# Tuning a nanobody against a glycoside hydrolase family 65 domain protein

The target, a bacterial glycoside hydrolase family 65 C-terminal domain-containing protein: MKIRKKTFYGRGDHYNHSGYADLIITGLAGLRPRADNTVEVNPLAPARWDWFCLDNIPYHGKILTIVWDKAGTKFAKGKGLRLFSGSKEIAASASLARITGALV

The starting nanobody: QVQLVESGGGLVQPGGSLRLSCAASRSLSDDTLVGWYRQAPGKERESVASHITGRPPNYADSVKGRFTISRDNAKNTVYLQMNSLKPEDTAVYYCTTLDGLTMELSWGQGTQVTVSS

The two are predicted to dock like this:
């Protein structure tokens, strides 16, 4: 898992055997586990943060990426909140709001 | 690292209420994500509630409408109000903080909640 935020840079190689990865993934980024094929994300990250990116998130045998890029200038992945399964964008929003997409 | 001490757990009958408190050793900022996790015997730890200033709180579906997370910055304290308690709420409850500037995670030792008739 790779974590990037305006206030610090780091690859997401923090140990994830504690609560760290769970708190970031389910809390900050708001990924909600589901049994069906829907990926649901409802971030808690405040709108005052200019950008963040959680990359390489394992989910139901796929790899997710969650990106917030307020200005669209940090990650070359588009402006706003974006959800990817592999390289495919499966959901987007202009704001930090709840989004859903089909896992592919 | 912030030290966290939970209190307010105990034995309660189904339908009852408890209020958990989490005292932090240093001031919590607007960029601090606070949360409550729980772990029942033989189960994985799960998120119960989380909050950061300026956003609505997030809740697990199993507790939504029954539990309320809050914080009192003047007292450096995080709360979990638990209403309409059920036997499946029995667990050790942990307070957590994630510093949004450093990404430093802190958590307490936990407080036992037991819901049994």

The target site has a helical part, including Gly19, Tyr20, Asp22, Leu23, Ile24, Gly27 and Leu28, and a loop running from Asn42 through Leu44 and Pro46 to Arg48 and Trp49. Target Met1, Lys5, Arg32 and Leu96 also contribute. Numbering is sequential along each chain, with no antibody scheme applied.

All structures and binding outcomes here are computed predictions, not measurements.

## 1. I52V

Q: What happens when I52V shortens a side chain in the binder's CDR2 loop?

A: The candidate finishes about level in the prediction, so the starting design remains the parent. Ile52 rests against target Leu44 and Pro46. The valine version cannot be placed reliably, so its contacts are unknown.

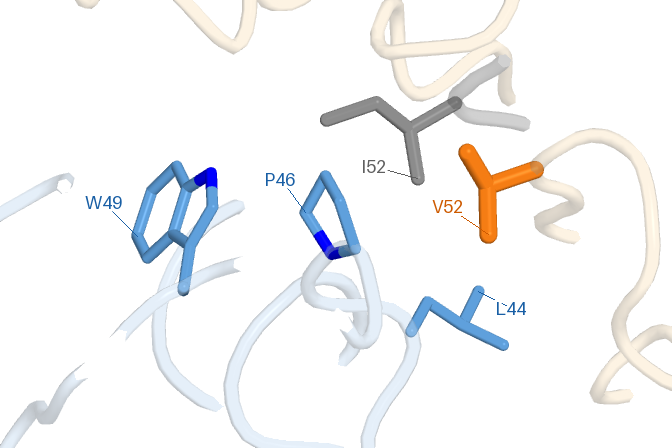
I52V near target Leu44, Pro46 and Trp49, with the old side chain gray, the new one orange and target residues blue. Dashes in these pictures mark polar contacts in a single prediction; the discussion ignores those that don't recur across predictions.

## 2. D30P/D31L

Q: How does CDR1 respond to losing its aspartates in D30P/D31L?

A: The candidate is predicted to bind worse. In the parent, Asp30's backbone hydrogen-bonds to target Arg48, while Asp31 forms a salt bridge with that arginine and a hydrogen bond to target Trp49. Leucine cannot replace those side-chain bonds, a plausible cost, though the model gives no dependable pose to check.

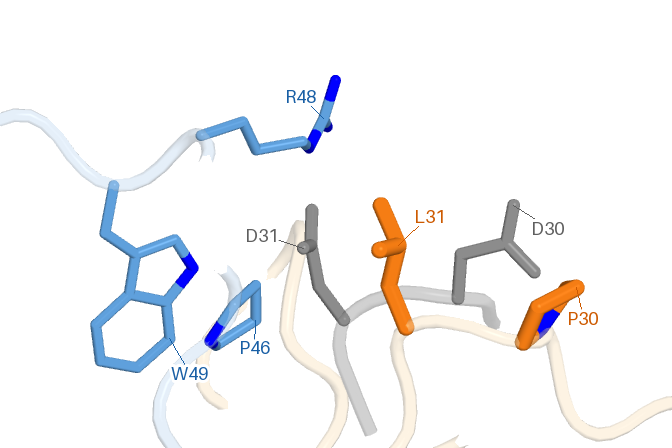
D30P/D31L beside target Pro46, Arg48 and Trp49.

## 3. I52V/G100L

Q: What does I52V/G100L, spanning CDR2 and CDR3, do?

A: It comes out ahead in the prediction and becomes the parent. Gly100 only grazes target Trp49, whereas Leu100 lies against both Pro46 and Trp49, rings that suit a nonpolar partner. Binder Val52 keeps contact with target Leu44. Since I52V alone makes little difference, the leucine probably drives the gain.

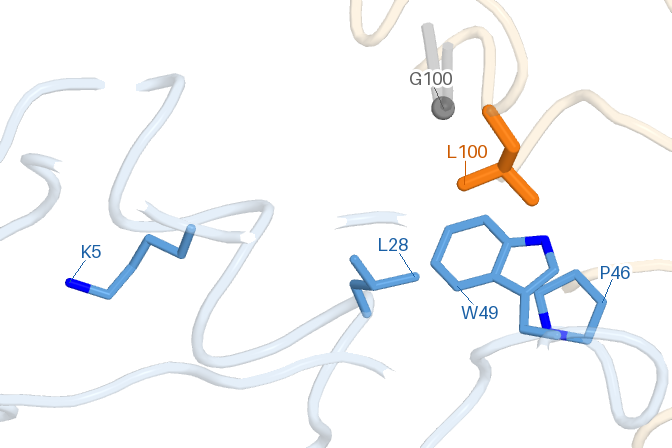
G100L among target Lys5, Leu28, Pro46 and Trp49.

## 4. M103Y

Q: Does an aromatic ring suit CDR3 in M103Y?

A: The candidate underperforms in silico. Met103 lightly brushes target Tyr20, Ile24 and Leu28, while tyrosine settles against target Phe8. A flexible chain may fit here more easily than a rigid ring, but the contacts offer no clear explanation.

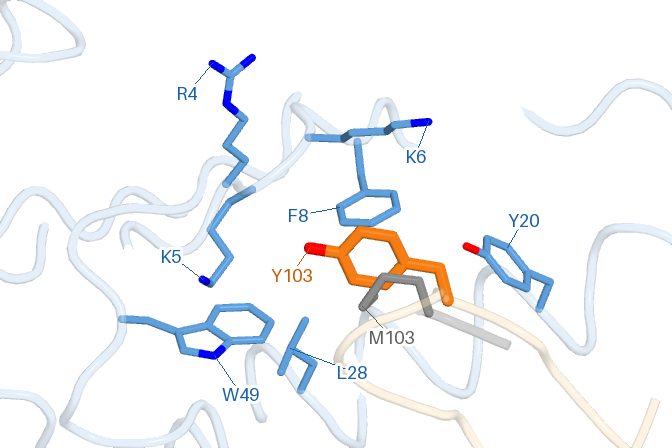
M103Y with target Lys5, Phe8, Tyr20 and Leu28 nearby.

## 5. S50M/T96F

Q: What follows when S50M/T96F enlarges small residues in CDR2 and the framework?

A: The candidate is more likely to bind, by the model, and both changes carry forward. Ser50 hardly reaches target Gly27 and Leu44, but Met50 meets both and Leu23, linking helix and loop. Binder Phe96 also presses on target Leu23, which threonine only skims. Better hydrophobic coverage may be the reason, though this pair alone cannot assign credit.

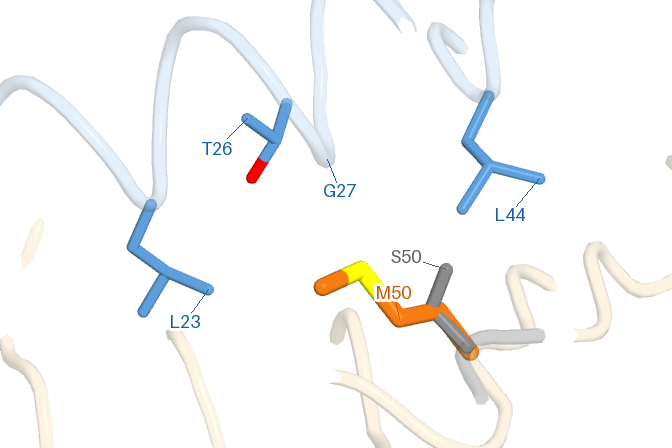
S50M amid target Leu23, Thr26, Gly27 and Leu44.

## 6. L105N

Q: How does CDR3 take a polar residue in L105N?

A: Predicted binding is about unchanged, and the parent stays. Asn105 touches target Tyr20 and Leu23 as leucine does, suggesting that this position does not require a hydrophobic side chain.

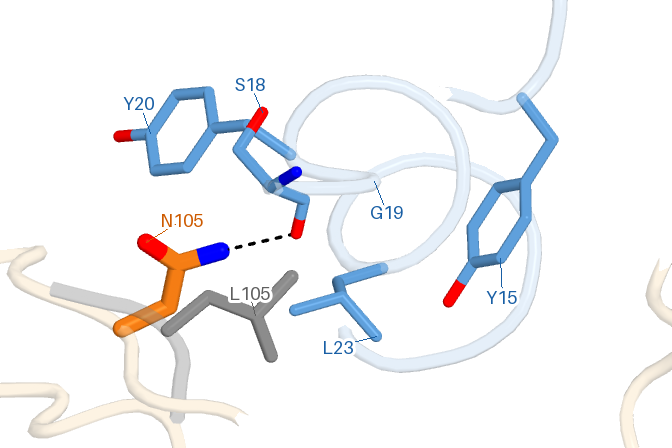
L105N near target Tyr15, Ser18, Gly19, Tyr20 and Leu23.

## 7. D30E/L98H

Q: What comes of D30E/L98H, a longer acid in CDR1 and a histidine in CDR3?

A: This pair comes out behind in the prediction. Either acid at position 30 makes only marginal contact with target Arg48. His98 engages target Leu23 and Ile24, where leucine brushes Tyr20 and Ile24. However, binder Leu100 loses target Pro46, and binder Met103 loses its backbone hydrogen bond to target Tyr20. A polar ring may suit this greasy patch poorly, but neither change is tested alone.

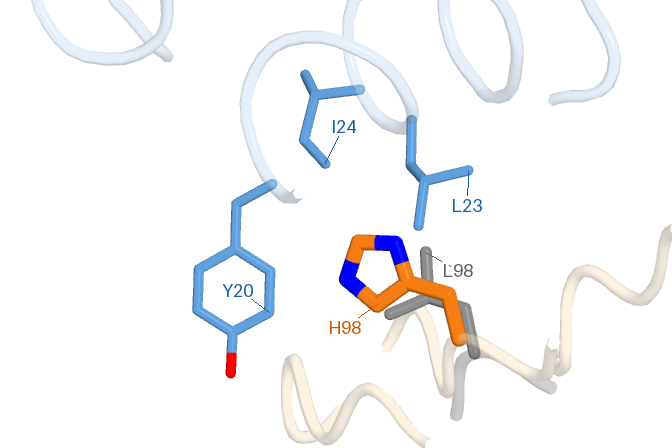
L98H facing target Tyr20, Leu23 and Ile24.

## 8. F96T

Q: What if F96T restores the framework's original threonine?

A: The candidate outperforms the parent in silico and replaces it. Thr96 now contacts target Leu23 as phenylalanine does, and binder Tyr37 gains packing against target Asp22. The ring appears unnecessary. This design differs from candidate 3 only by S50M, which isolates methionine as the helpful change in candidate 5.

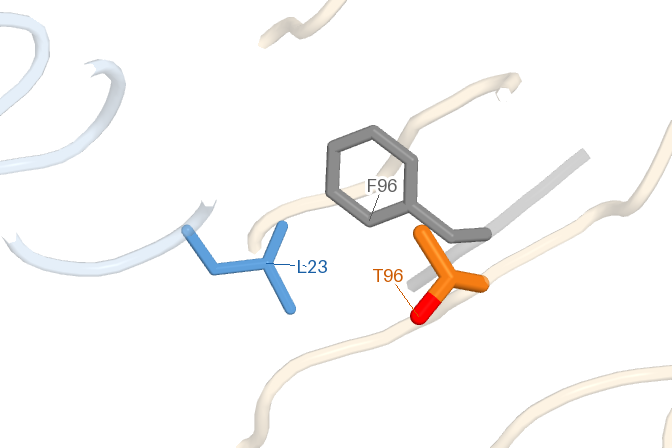
F96T next to target Leu23.

## 9. V52E/Y59W

Q: How does CDR2 fare with an acid and a larger ring in V52E/Y59W?

A: By the model, the candidate is less likely to bind. Val52 contacts target Leu44 and Pro46 in this parent, while glutamate keeps only Leu44. Trp59 lacks the backbone hydrogen bond that Tyr59 makes to target Arg32. Either that loss or a charge against nonpolar surface could outweigh the contacts gained elsewhere.

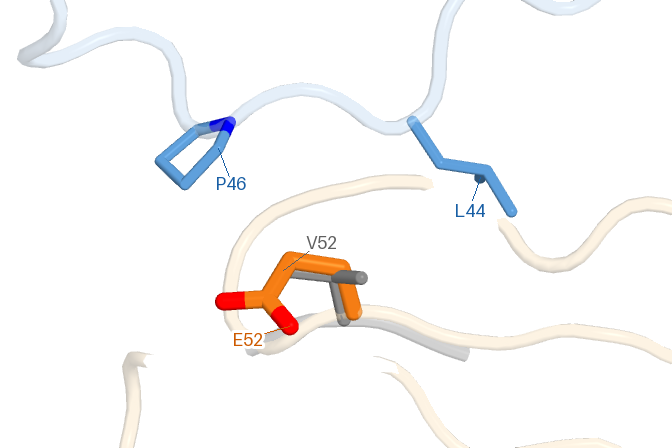
V52E alongside target Leu44 and Pro46.

## 10. L105N

Q: What does L105N do now that the binder has Thr96?

A: This time the candidate is predicted to bind better, and it becomes the parent. Asn105 keeps target Tyr20 but gives up Leu23, which binder Leu98 picks up. Binder Met103 loses its backbone bond to target Tyr20. These trades do not clearly explain the gain, but the contrast with candidate 6 suggests that residues sharing target Leu23 influence one another.

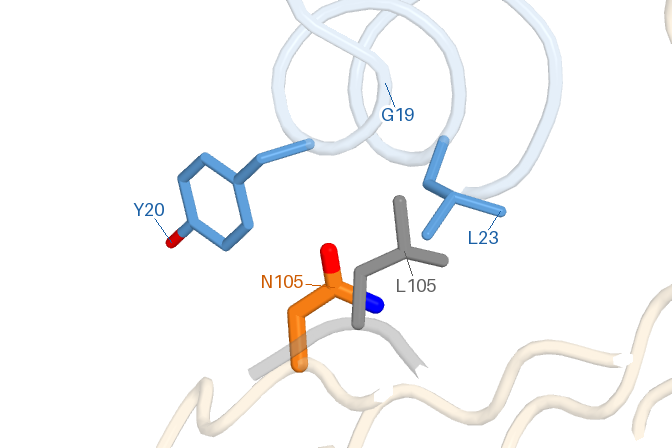
L105N beside target Gly19, Tyr20 and Leu23.

## 11. R55F

Q: What is the effect of R55F, an aromatic in place of the CDR2 arginine?

A: It comes out far behind in the prediction. Arg55 hydrogen-bonds to the backbone of target Pro43 and Leu96 while lying against Leu44 and Leu96. Phenylalanine contacts target Leu44 and Pro46, but its ring has no hydrogen-bond donor. Nonpolar contact apparently cannot replace that anchoring.

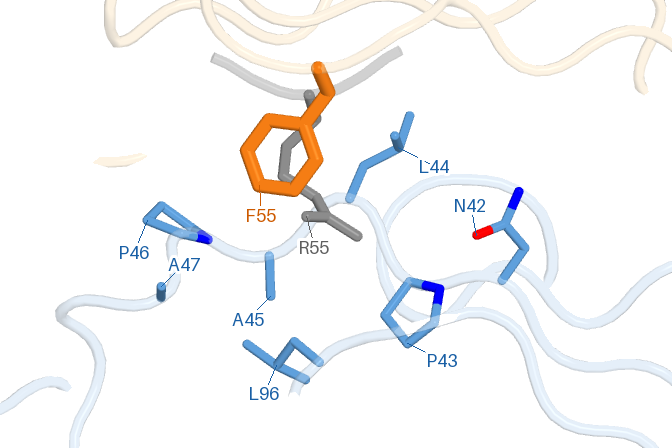
R55F near target Pro43, Leu44, Pro46 and Leu96.

## 12. D31L/R55Q

Q: What happens when D31L/R55Q removes charges from CDR1 and CDR2?

A: The candidate is predicted to bind far worse. Leu31 touches target Pro46 and Arg48 but forfeits the aspartate's salt bridge. Gln55 retains target Leu44 without arginine's backbone bonds, perhaps because it is too short. Both losses may contribute.

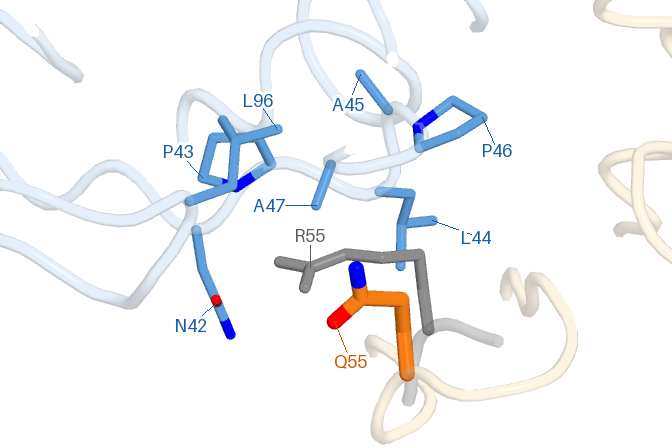
R55Q with target Pro43, Leu44, Pro46 and Leu96.

## 13. R55D

Q: How does reversing the charge with R55D play out?

A: The candidate underperforms by a wide margin in silico. Asp55 scarcely reaches target Leu44 and Ala45, and the bonds to target Pro43 and Leu96 disappear. A new salt bridge between binder Arg45 and target Asp22 does not compensate. Every replacement tried at position 55 points to a need for arginine's reach and hydrogen-bond donors together.

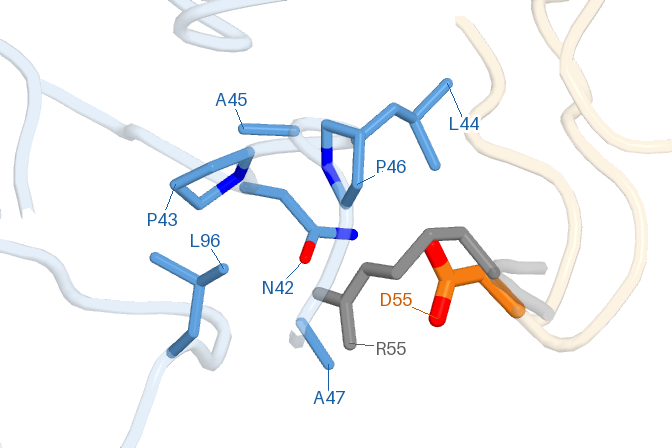
R55D beside target Pro43, Leu44, Ala45 and Leu96.

## 14. L33F/L100I

Q: Does reshaping hydrophobic residues in CDR1 and CDR3 with L33F/L100I matter?

A: The candidate is far less likely to bind, by the model. Phe33 keeps leucine's contact with target Gly27 and adds Leu28 and Leu44. Ile100 retains target Pro46 and Trp49. The contacts do not explain the drop. Crowding by the ring or isoleucine's different branching could be responsible.

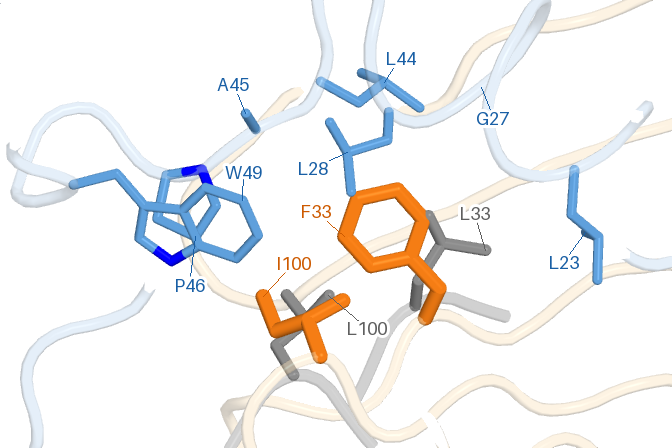
L33F/L100I among target Gly27, Leu28, Leu44, Pro46 and Trp49.

## 15. L100W/L101R

Q: What do added bulk and charge in CDR3 bring in L100W/L101R?

A: The prediction puts this candidate far behind. Trp100 keeps target Pro46 and Trp49 and extends to Ile24, Gly27 and Leu28. Meanwhile, Arg101 largely loses leucine's contact with target Met1, and binder Met50 leaves target Leu44. The large ring may disturb neighboring packing, or the charge may be poorly placed.

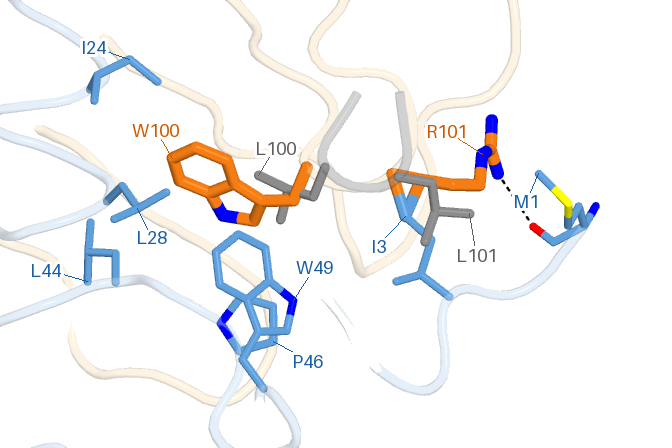
L100W/L101R with target Met1, Ile24, Leu28, Pro46 and Trp49.

## 16. D31N/P56L

Q: Where does D31N/P56L, in CDR1 and CDR2, leave the design?

A: It is predicted to bind worse. Asn31 reduces the salt bridge with target Arg48 to a hydrogen bond, while either residue at position 56 only skims target Leu44. The lost charge fits the other Asp31 replacements, although removing proline could also loosen CDR2.

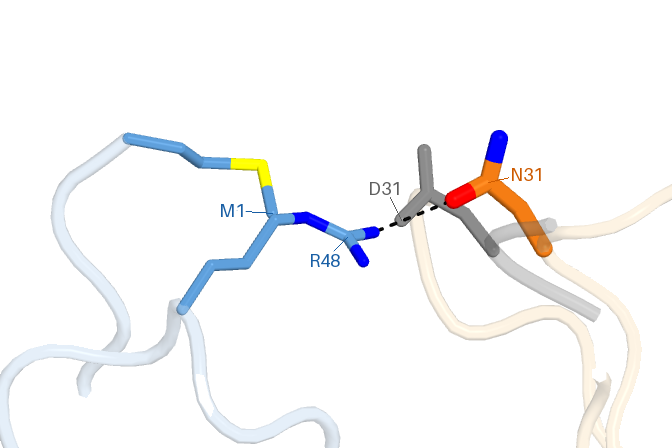
D31N near target Met1 and Arg48.

## 17. L98F

Q: How does a larger CDR3 side chain perform in L98F?

A: The candidate underperforms in silico. Phe98 keeps leucine's contacts with target Tyr20 and Leu23 and adds Ile24, yet binder Met50 loses target Leu44. The ring may shift how the binder sits across the site.

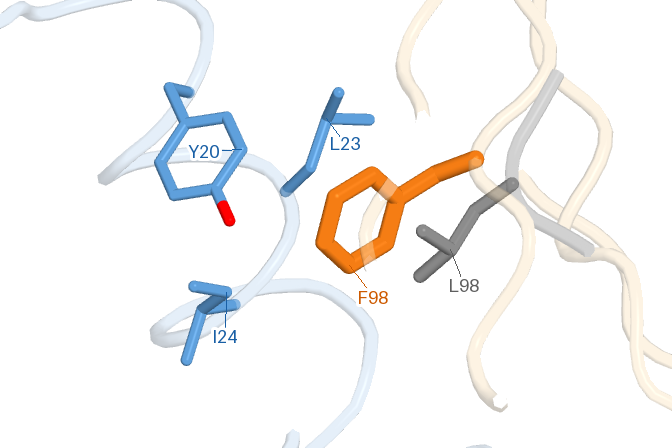
L98F against target Tyr20, Leu23 and Ile24.

## 18. L98V

Q: How does a smaller side chain perform there in L98V?

A: It too comes out behind in the prediction. Val98 holds target Leu23 but loses Tyr20, and binder Met50 again parts from target Leu44. Leucine's size and shape seem to fit better than either alternative.

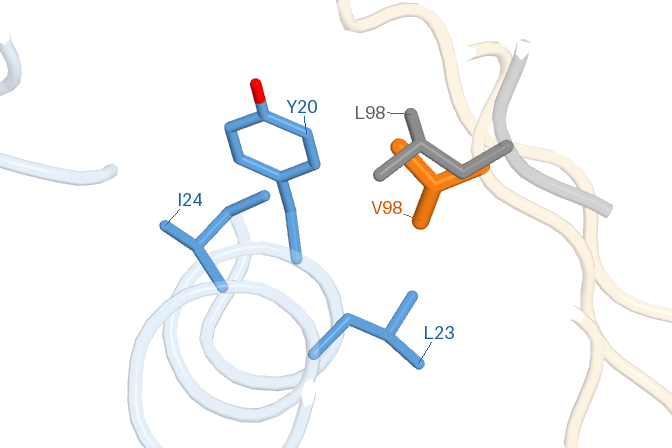
L98V against target Tyr20, Leu23 and Ile24.

## What this target wants

The best design is candidate 10, carrying S50M/I52V/G100L/L105N. It is predicted to bind far better than the start, and its interface is modelled with confidence.

Final sequence: QVQLVESGGGLVQPGGSLRLSCAASRSLSDDTLVGWYRQAPGKERESVAMHVTGRPPNYADSVKGRFTISRDNAKNTVYLQMNSLKPEDTAVYYCTTLDLLTMENSWGQGTQVTVSS

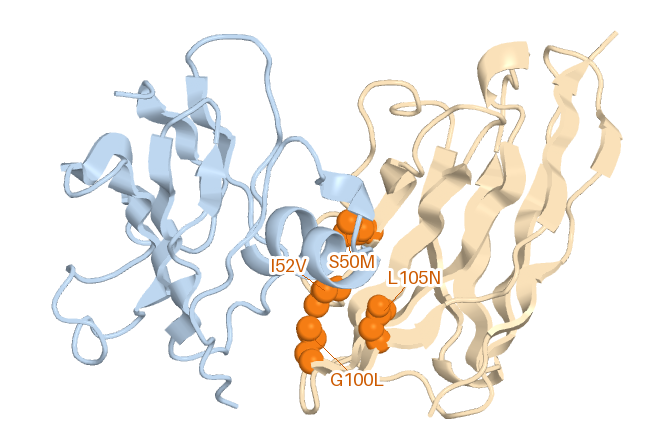
The final complex, with the target pale blue, the binder pale orange and side chains that differ from the start as orange spheres.

The predictions favor medium-sized nonpolar side chains across the site. Binder Met50 spans target Leu23, Gly27 and Leu44, binder Leu100 covers target Pro46 and Trp49, and binder Leu98 meets target Tyr20 and Leu23. The binder's Leu33, Val52 and Leu101 add contacts with target Gly27, Leu44 and Met1, respectively. Along the helix, where framework Tyr37 and Trp107 rest, the model prefers the compact, polar pairing of binder Thr96 and Asn105.

They also favor specific polar anchors. The clearest is binder Arg55, which bonds to the target backbone at Pro43 and Leu96. An acid at binder position 31, facing target Arg48, looks worth keeping too, though it is only ever replaced alongside another change. Binder Tyr59 and Asp61 engage target Arg32.

The model argues against trading those anchors for packing, and against aromatic bulk at binder positions 96, 98 and 103. Paired changes cast doubt on large rings at 33 and 100 and charges at 52 and 101. On this surface, a side chain that touches more of the target often fails to improve predicted binding.